A binder for this ArsR/SmtB family metalloregulator from Alphaproteobacteria had to cover a long, mostly helical surface rich in methionine, leucine and phenylalanine, while accommodating the charged side chains scattered along it. The starting design was an 87-residue minibinder that met this surface with two helices. All structures and changes in binding described here were computed, and none was measured.

Target sequence: MNTDLAPEMEDMLRNVGEASEFLKKLANPNRLMIVCALVDGERSVRELEDTLGIRQPGLSQQIAELRDAGMIVGRKESKSVFYRLADERVERFITMMHDMFCRQAEPVRNAGGERISEKPPSTSSTKVPS

Starting binder sequence: SPETPEERAARRARFRAIGRAFNDLIDEFEEDPKALLREYREAIDALPPDDPDRREYRRLLRELRDKYDELIAEMRKVVDIFLAALS

Every substitution was made in the binder. Each trial was compared with the parent, the best design up to that point, and its substitutions were carried forward only if it ranked higher.

## Trial 1

With I18L, I44M, E70S and E74D, predicted binding was much weaker. No reliable complex was obtained, so the new contacts were unknown. In the parent, I18 touched target F101, and I44 only grazed target L5. On helix 2, E70 formed a salt bridge with target K24, and E74 lay against target L23 and K24. Serine could not supply that salt bridge, but the loss could not be assigned to one substitution.

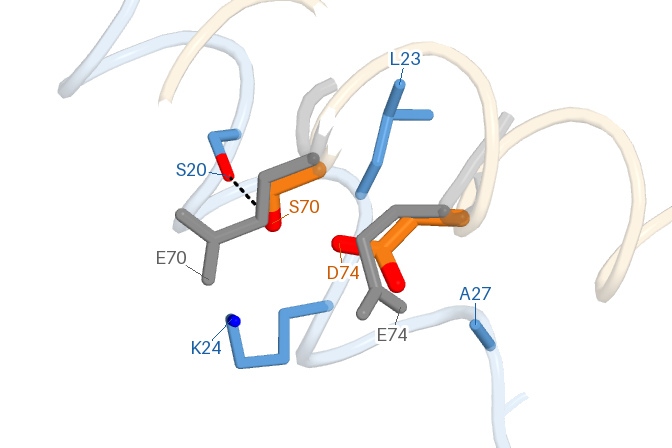
E74D and E70S near target S20, L23, K24 and A27, with old side chains gray, new ones orange and target residues blue. Throughout, dashed lines are the polar contacts of just the one model drawn; the discussion ignores those that don't recur across predictions.

## Trial 2

Y40H and I81M lowered predicted affinity sharply. On helix 1, Y40 had covered target L5, E8 and M9 and hydrogen-bonded to E8, whereas histidine reached only target M9 and M12. On helix 2, methionine kept the contacts of I81 with target A27 and N28 but lost P29 and L32. Coverage thus shrank at two widely separated patches, and either could have mattered.

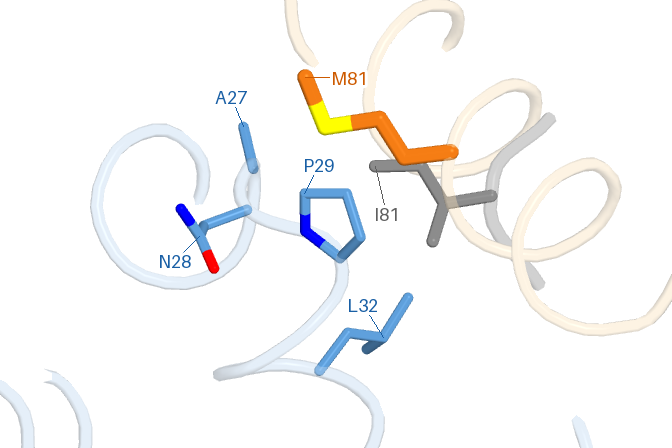
I81M beside target A27, N28, P29 and L32.

## Trial 3

The variant carrying F22D, I44L, K67A and E74F ranked far lower, and its placement on the target was uncertain. F22 had rested on target M97 and M100, K67 on target L13 and V16, and E74 on target L23 and K24. Putting a carboxylate where a ring had met two methionines was a plausible cause, since burying an unpaired charge is costly, but it was not tested alone.

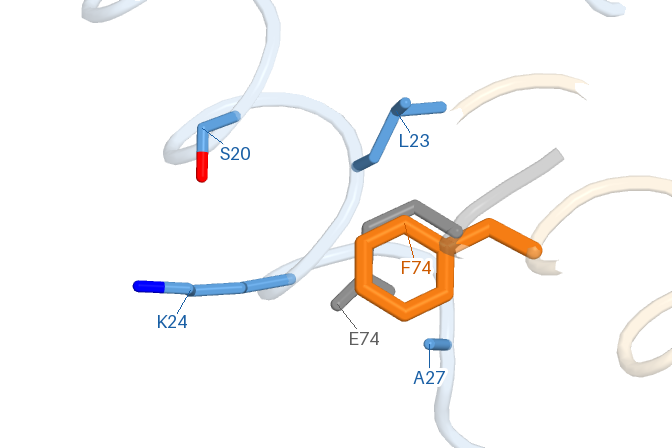
E74F near target S20, L23, K24 and A27.

## Trial 4

I18K and F82I left predicted binding essentially unchanged. Lysine stayed against target F101 and added a hydrogen bond to its backbone. Isoleucine at 82 retained target L32 and M97, lost C36 and H98, and picked up F101, which binder F15 now also touched. Gains and losses may have balanced, and the starting design remained the parent.

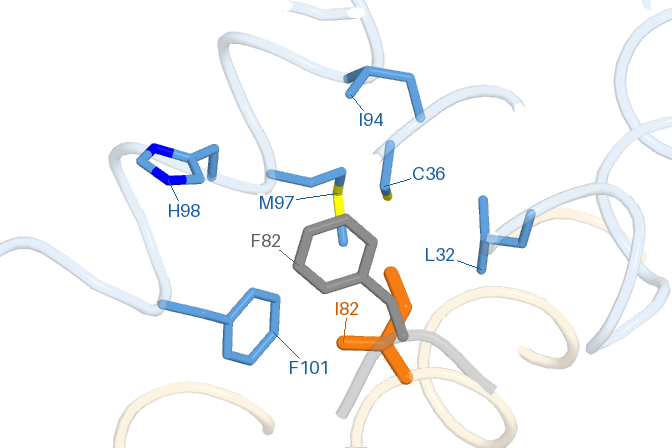
F82I among target L32, C36, I94, M97, H98 and F101.

## Trial 5

Predicted affinity fell with E3D, F15V, V78S and I81V. Positions 3 and 15 had no lasting target contact before or after. V78 had sat against target L26, A27 and F93, but the small, polar serine made only glancing contacts. Valine at 81 held target A27 and P29 while losing N28 and L32, and the binder shifted. Thinner nonpolar packing along this part of helix 2 was a likely explanation.

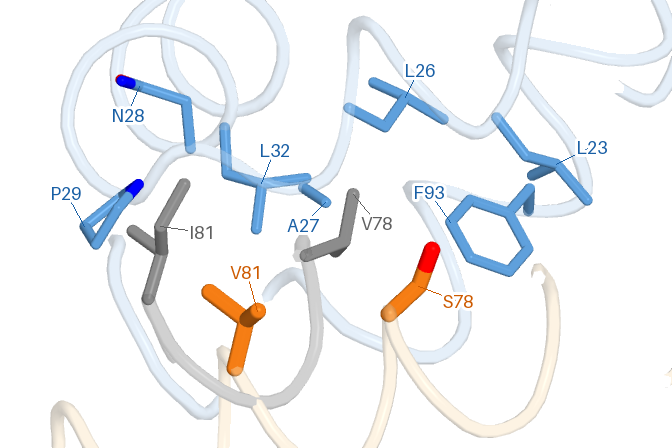
I81V and V78S near target L23, L26, A27, P29, L32 and F93.

## Trial 6

F15V and E56R made predicted binding stronger. E56, on helix 2, had been close to the like-charged target E10; arginine instead formed a salt bridge with target D4. Binder Y40 also gained contact with target M12, while position 15 stayed out of steady contact. Exchanging repulsion for attraction at this acidic end of the target was the simplest reading, although E56R was not isolated. Both substitutions were carried forward in the new parent.

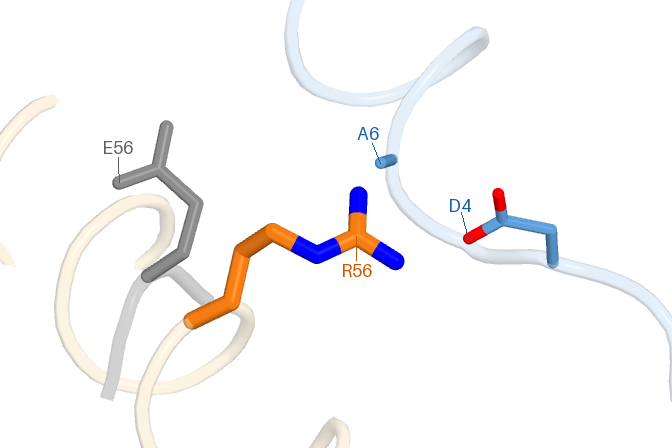
E56R beside target D4 and A6.

## Trial 7

After I81W and F82L, predicted affinity was far lower. Tryptophan touched target N28 and P29 but lost A27 and L32. Leucine kept only target L32, giving up the contacts of F82 with C36, M97 and F101. The binder moved, and V78 separated from target L26. The large indole may have fitted poorly, while the smaller neighbor covered less of the hydrophobic patch.

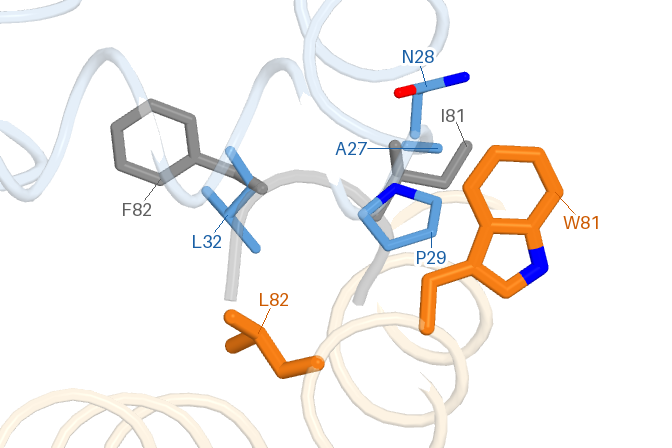
I81W and F82L near target A27, N28, P29 and L32, with the old binder laid onto the new pose.

## Trial 8

L60Y with L86D gave much weaker predicted binding. Tyrosine preserved the contacts of L60 with target A6, M9 and E10, reached L13 and hydrogen-bonded to E10. Aspartate lost the hold that L86 had on target F101, and binder V78 left target L26. A charge suits an aromatic surface poorly, which may explain the result, but the added contacts did not prove that tyrosine was harmless.

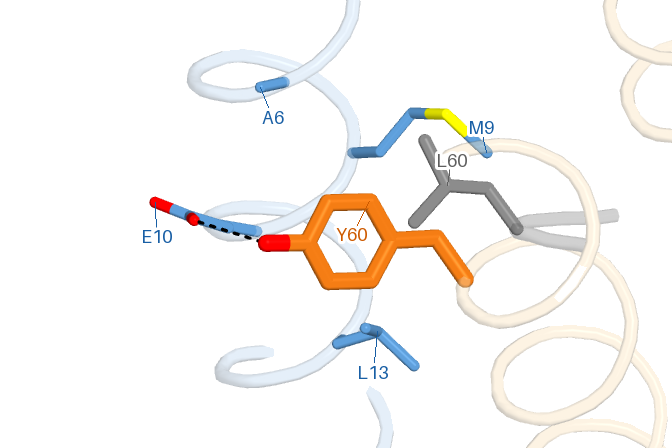
L60Y against target A6, M9, E10 and L13.

## Trial 9

The combination of E63V, E70R, E74M and F82Y ranked lower. Valine still met target L13, and methionine still met target L23 and K24. Tyrosine kept the contacts of F82, adding target M33 and a hydrogen bond to the M97 backbone. Arginine at 70, however, made no steady contact, forfeiting both the salt bridge with target K24 and a hydrogen bond to target S20. That loss may have outweighed the gains.

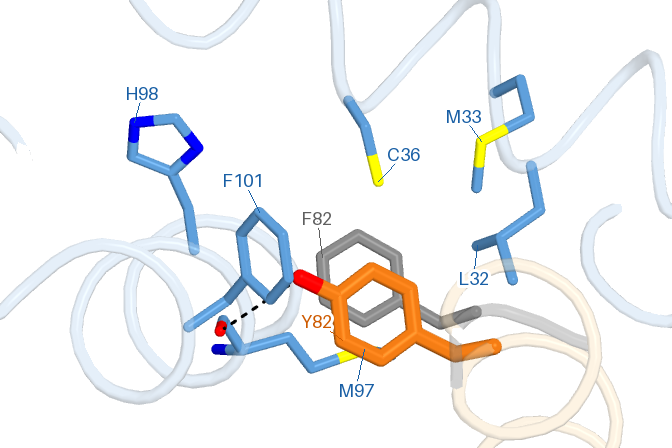
F82Y among target L32, M33, C36, M97, H98 and F101.

## Trial 10

Predicted affinity stayed about level with E74D and L83I, and the parent was retained. Aspartate remained against target L23 and K24, formed a salt bridge with K24 and hydrogen-bonded to target S20. Binder E70 lost its own bond to S20, so that interaction was effectively transferred. Neither residue at 83 had steady target contact. E74D, also present in trial 1, was evidently tolerable in this setting.

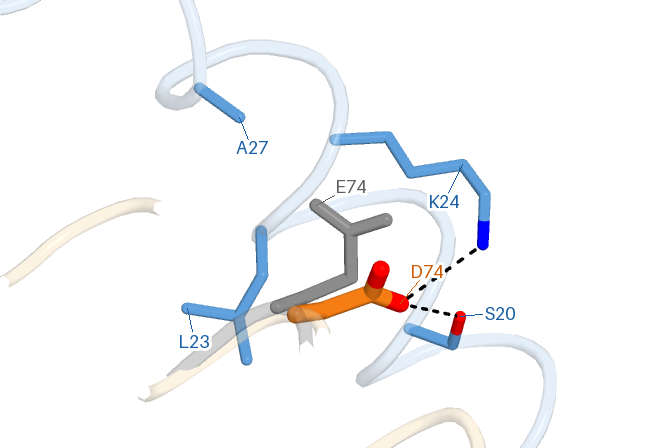
E74D near target S20, L23, K24 and A27.

## Trial 11

Y40L, Y57R, M75L and K77Q weakened predicted binding. Leucine at 40 touched only target M9 and could not hydrogen-bond to target E8. Y57 had packed against target L5 and A6 and hydrogen-bonded to D4 and the L5 backbone; arginine offered a salt bridge with D4 and contact with L5. Leucine at 75 added target F93, and glutamine at 77 kept target A27. Binder K67 and Y68 both lost target V16, suggesting a loosening beyond the substituted sites.

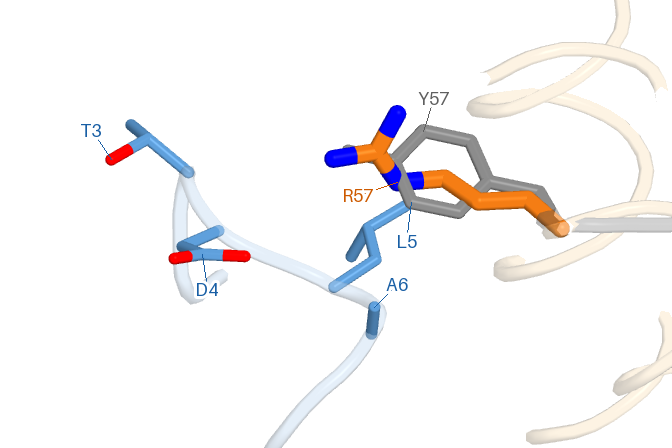
Y57R beside target T3, D4, L5 and A6.

## Trial 12

Predicted affinity dropped steeply with R14Q, L60F, L71N and M75S, and no dependable binding arrangement emerged. In the parent, R14 had no steady contact, L60 lay on target A6, M9 and E10, L71 on target V16, A19 and S20, and M75 on target L23. Two polar replacements in the middle of helix 2 probably disrupted its hydrophobic face, though crowding by the ring at 60 was also possible.

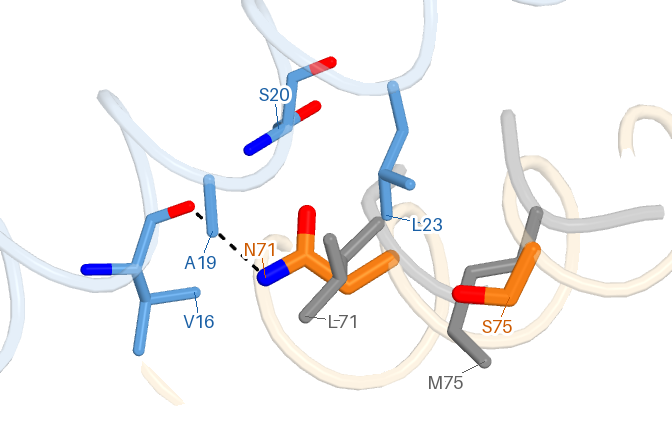
L71N and M75S near target V16, A19, S20 and L23.

## Trial 13

Y40L and I81A produced no clear change in predicted binding, so neither was kept. Leucine merely brushed target M12, losing the broader packing and hydrogen bond of Y40. Alanine still touched target A27, N28 and P29, though not L32, and binder A84 gained target P29. The contacts did not readily explain why so much could be lost at so little cost. Neither Y40 nor I81 appeared indispensable.

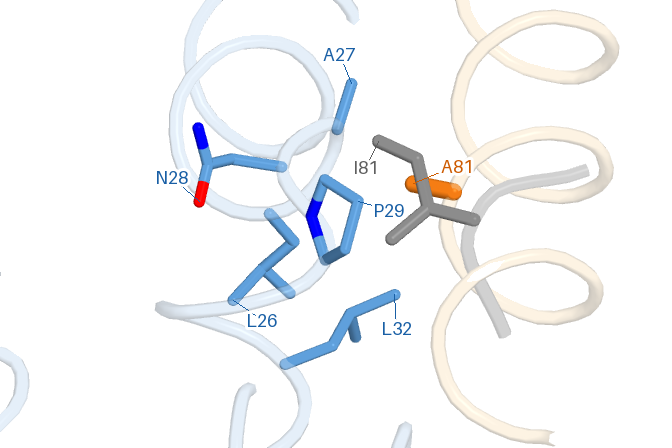
I81A beside target L26, A27, N28, P29 and L32.

## Trial 14

With F22I, L25Y, R56H and L71K, the design ranked far lower and could not be placed reliably on the target. Binder F22 had contacted target M97, M100 and F101, and L25 had touched target M100. Histidine, usually neutral, was unlikely to reproduce the salt bridge from R56 to target D4. Lysine put a charge where L71 had covered target V16 and A19. Any of these changes could have contributed.

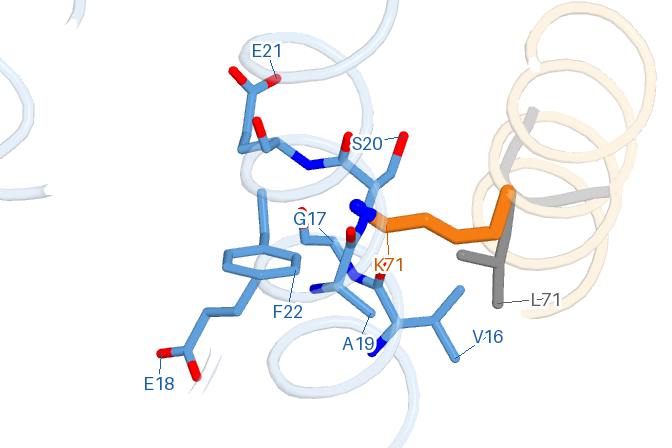
L71K near target V16, A19, S20 and E21, with the variant laid onto the earlier design's pose.

## Trial 15

D51Q, L61A, K77I and I81Q made predicted binding far weaker. Position 51, in a loop, had no steady target contact either way. Alanine at 61 scarcely reached target M9, and isoleucine at 77 scarcely reached target A27, both formerly packed contacts. Glutamine at 81 kept target A27 and P29 but lost N28 and L32. Reduced packing at several points probably added up.

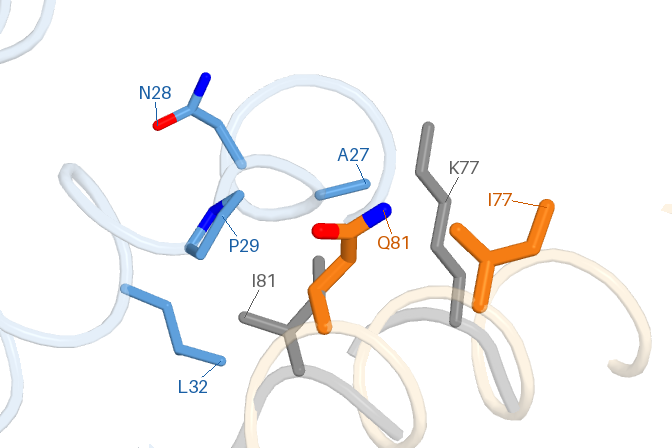
I81Q and K77I near target A27, N28, P29 and L32.

## Trial 16

L25I and L86M ranked about the same as the parent, which stayed in place. Isoleucine made only marginal contact with target M100, where leucine had packed against it. Methionine preserved the contact with target F101, and binder V78 gained target L32. Unlike the aspartate of trial 8, methionine kept position 86 nonpolar, which may explain why it was tolerated.

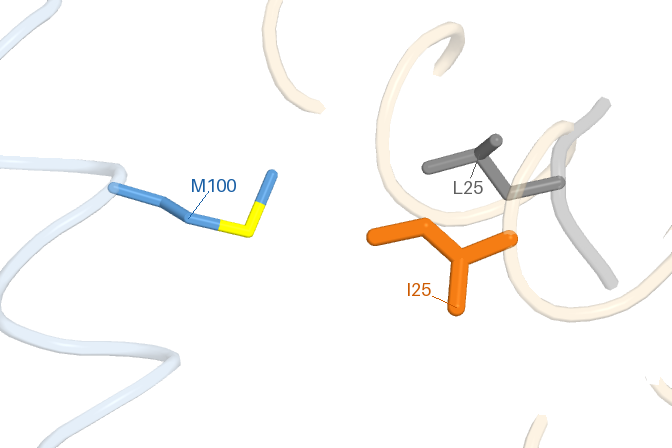
L25I beside target M100.

## Trial 17

Predicted affinity rose with R14H, I18T, K67A and E74L. Histidine, replacing an arginine with no steady contact in the parent, packed against target F101 and Q104 and hydrogen-bonded to the F101 backbone. Threonine kept target F101 and added M100, while binder F22 gained target M96. Alanine at 67 retained target V16 but lost L13. Leucine at 74 lay across target S20, L23 and K24, and binder E70 no longer sat near the like-charged target E21. Closer engagement by helix 1 and nonpolar cover over target L23 were both plausible contributors. All four substitutions were kept.

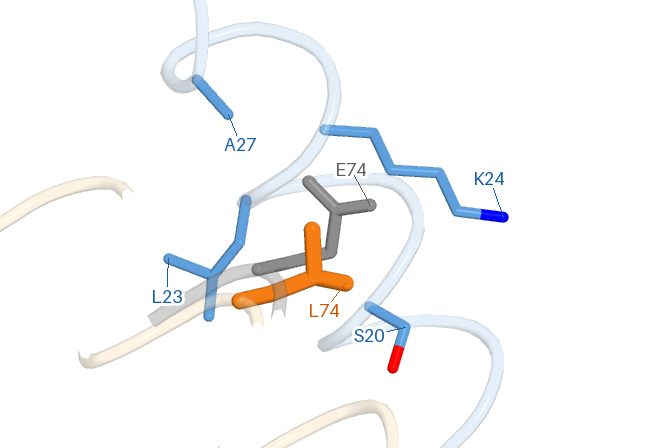
E74L near target S20, L23, K24 and A27.

## The final design

The design from trial 17 was the best overall. It carried R14H, F15V, I18T, E56R, K67A and E74L, its interface was modelled with confidence, and its predicted binding was much stronger than that of the starting design.

Final binder sequence: SPETPEERAARRAHVRATGRAFNDLIDEFEEDPKALLREYREAIDALPPDDPDRRRYRRLLRELRDAYDELIALMRKVVDIFLAALS

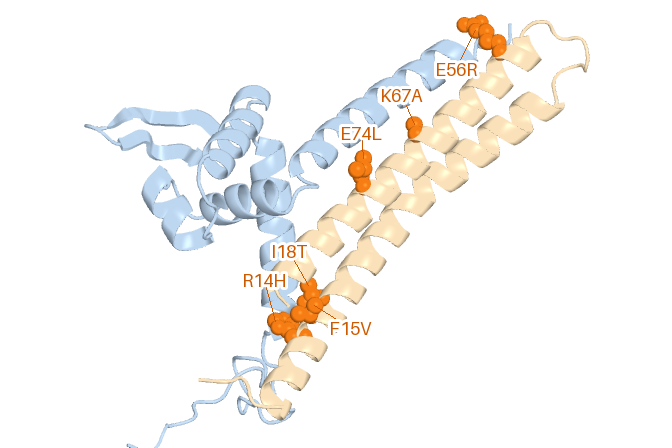
The whole final complex, with the target pale blue, the binder pale orange and side chains that differ from the start as orange spheres.

## What the target wanted from a binder

Because substitutions were always tested in groups, preferences at single positions remained inferences. The predictions favored a continuous hydrophobic face on binder helix 2. L60, L61 and L64 covered the stretch around target M9 and L13; L71, L74 and M75 covered target V16 to L23; and V78, F82 and L86 met the patch around target L32, M97 and F101. On helix 1, they favored an aromatic F22 against the target methionines, with H14 and T18 beside target F101.

The favored polar interactions were R56 and Y57 with target D4, and E70 with target K24. There was latitude elsewhere: binder position 18 accepted lysine, 40 leucine, 74 aspartate, 81 alanine, 82 isoleucine and 86 methionine, each in at least one combination.

The predictions argued against an acid at binder position 56, charged or polar residues at 22, 71, 75, 78 and 86, loss of the acid at 70, aromatic rings at 60, and longer or bulkier side chains at 81. Added hydrogen bonds did not reliably raise predicted affinity when packing or charge pairing was lost elsewhere.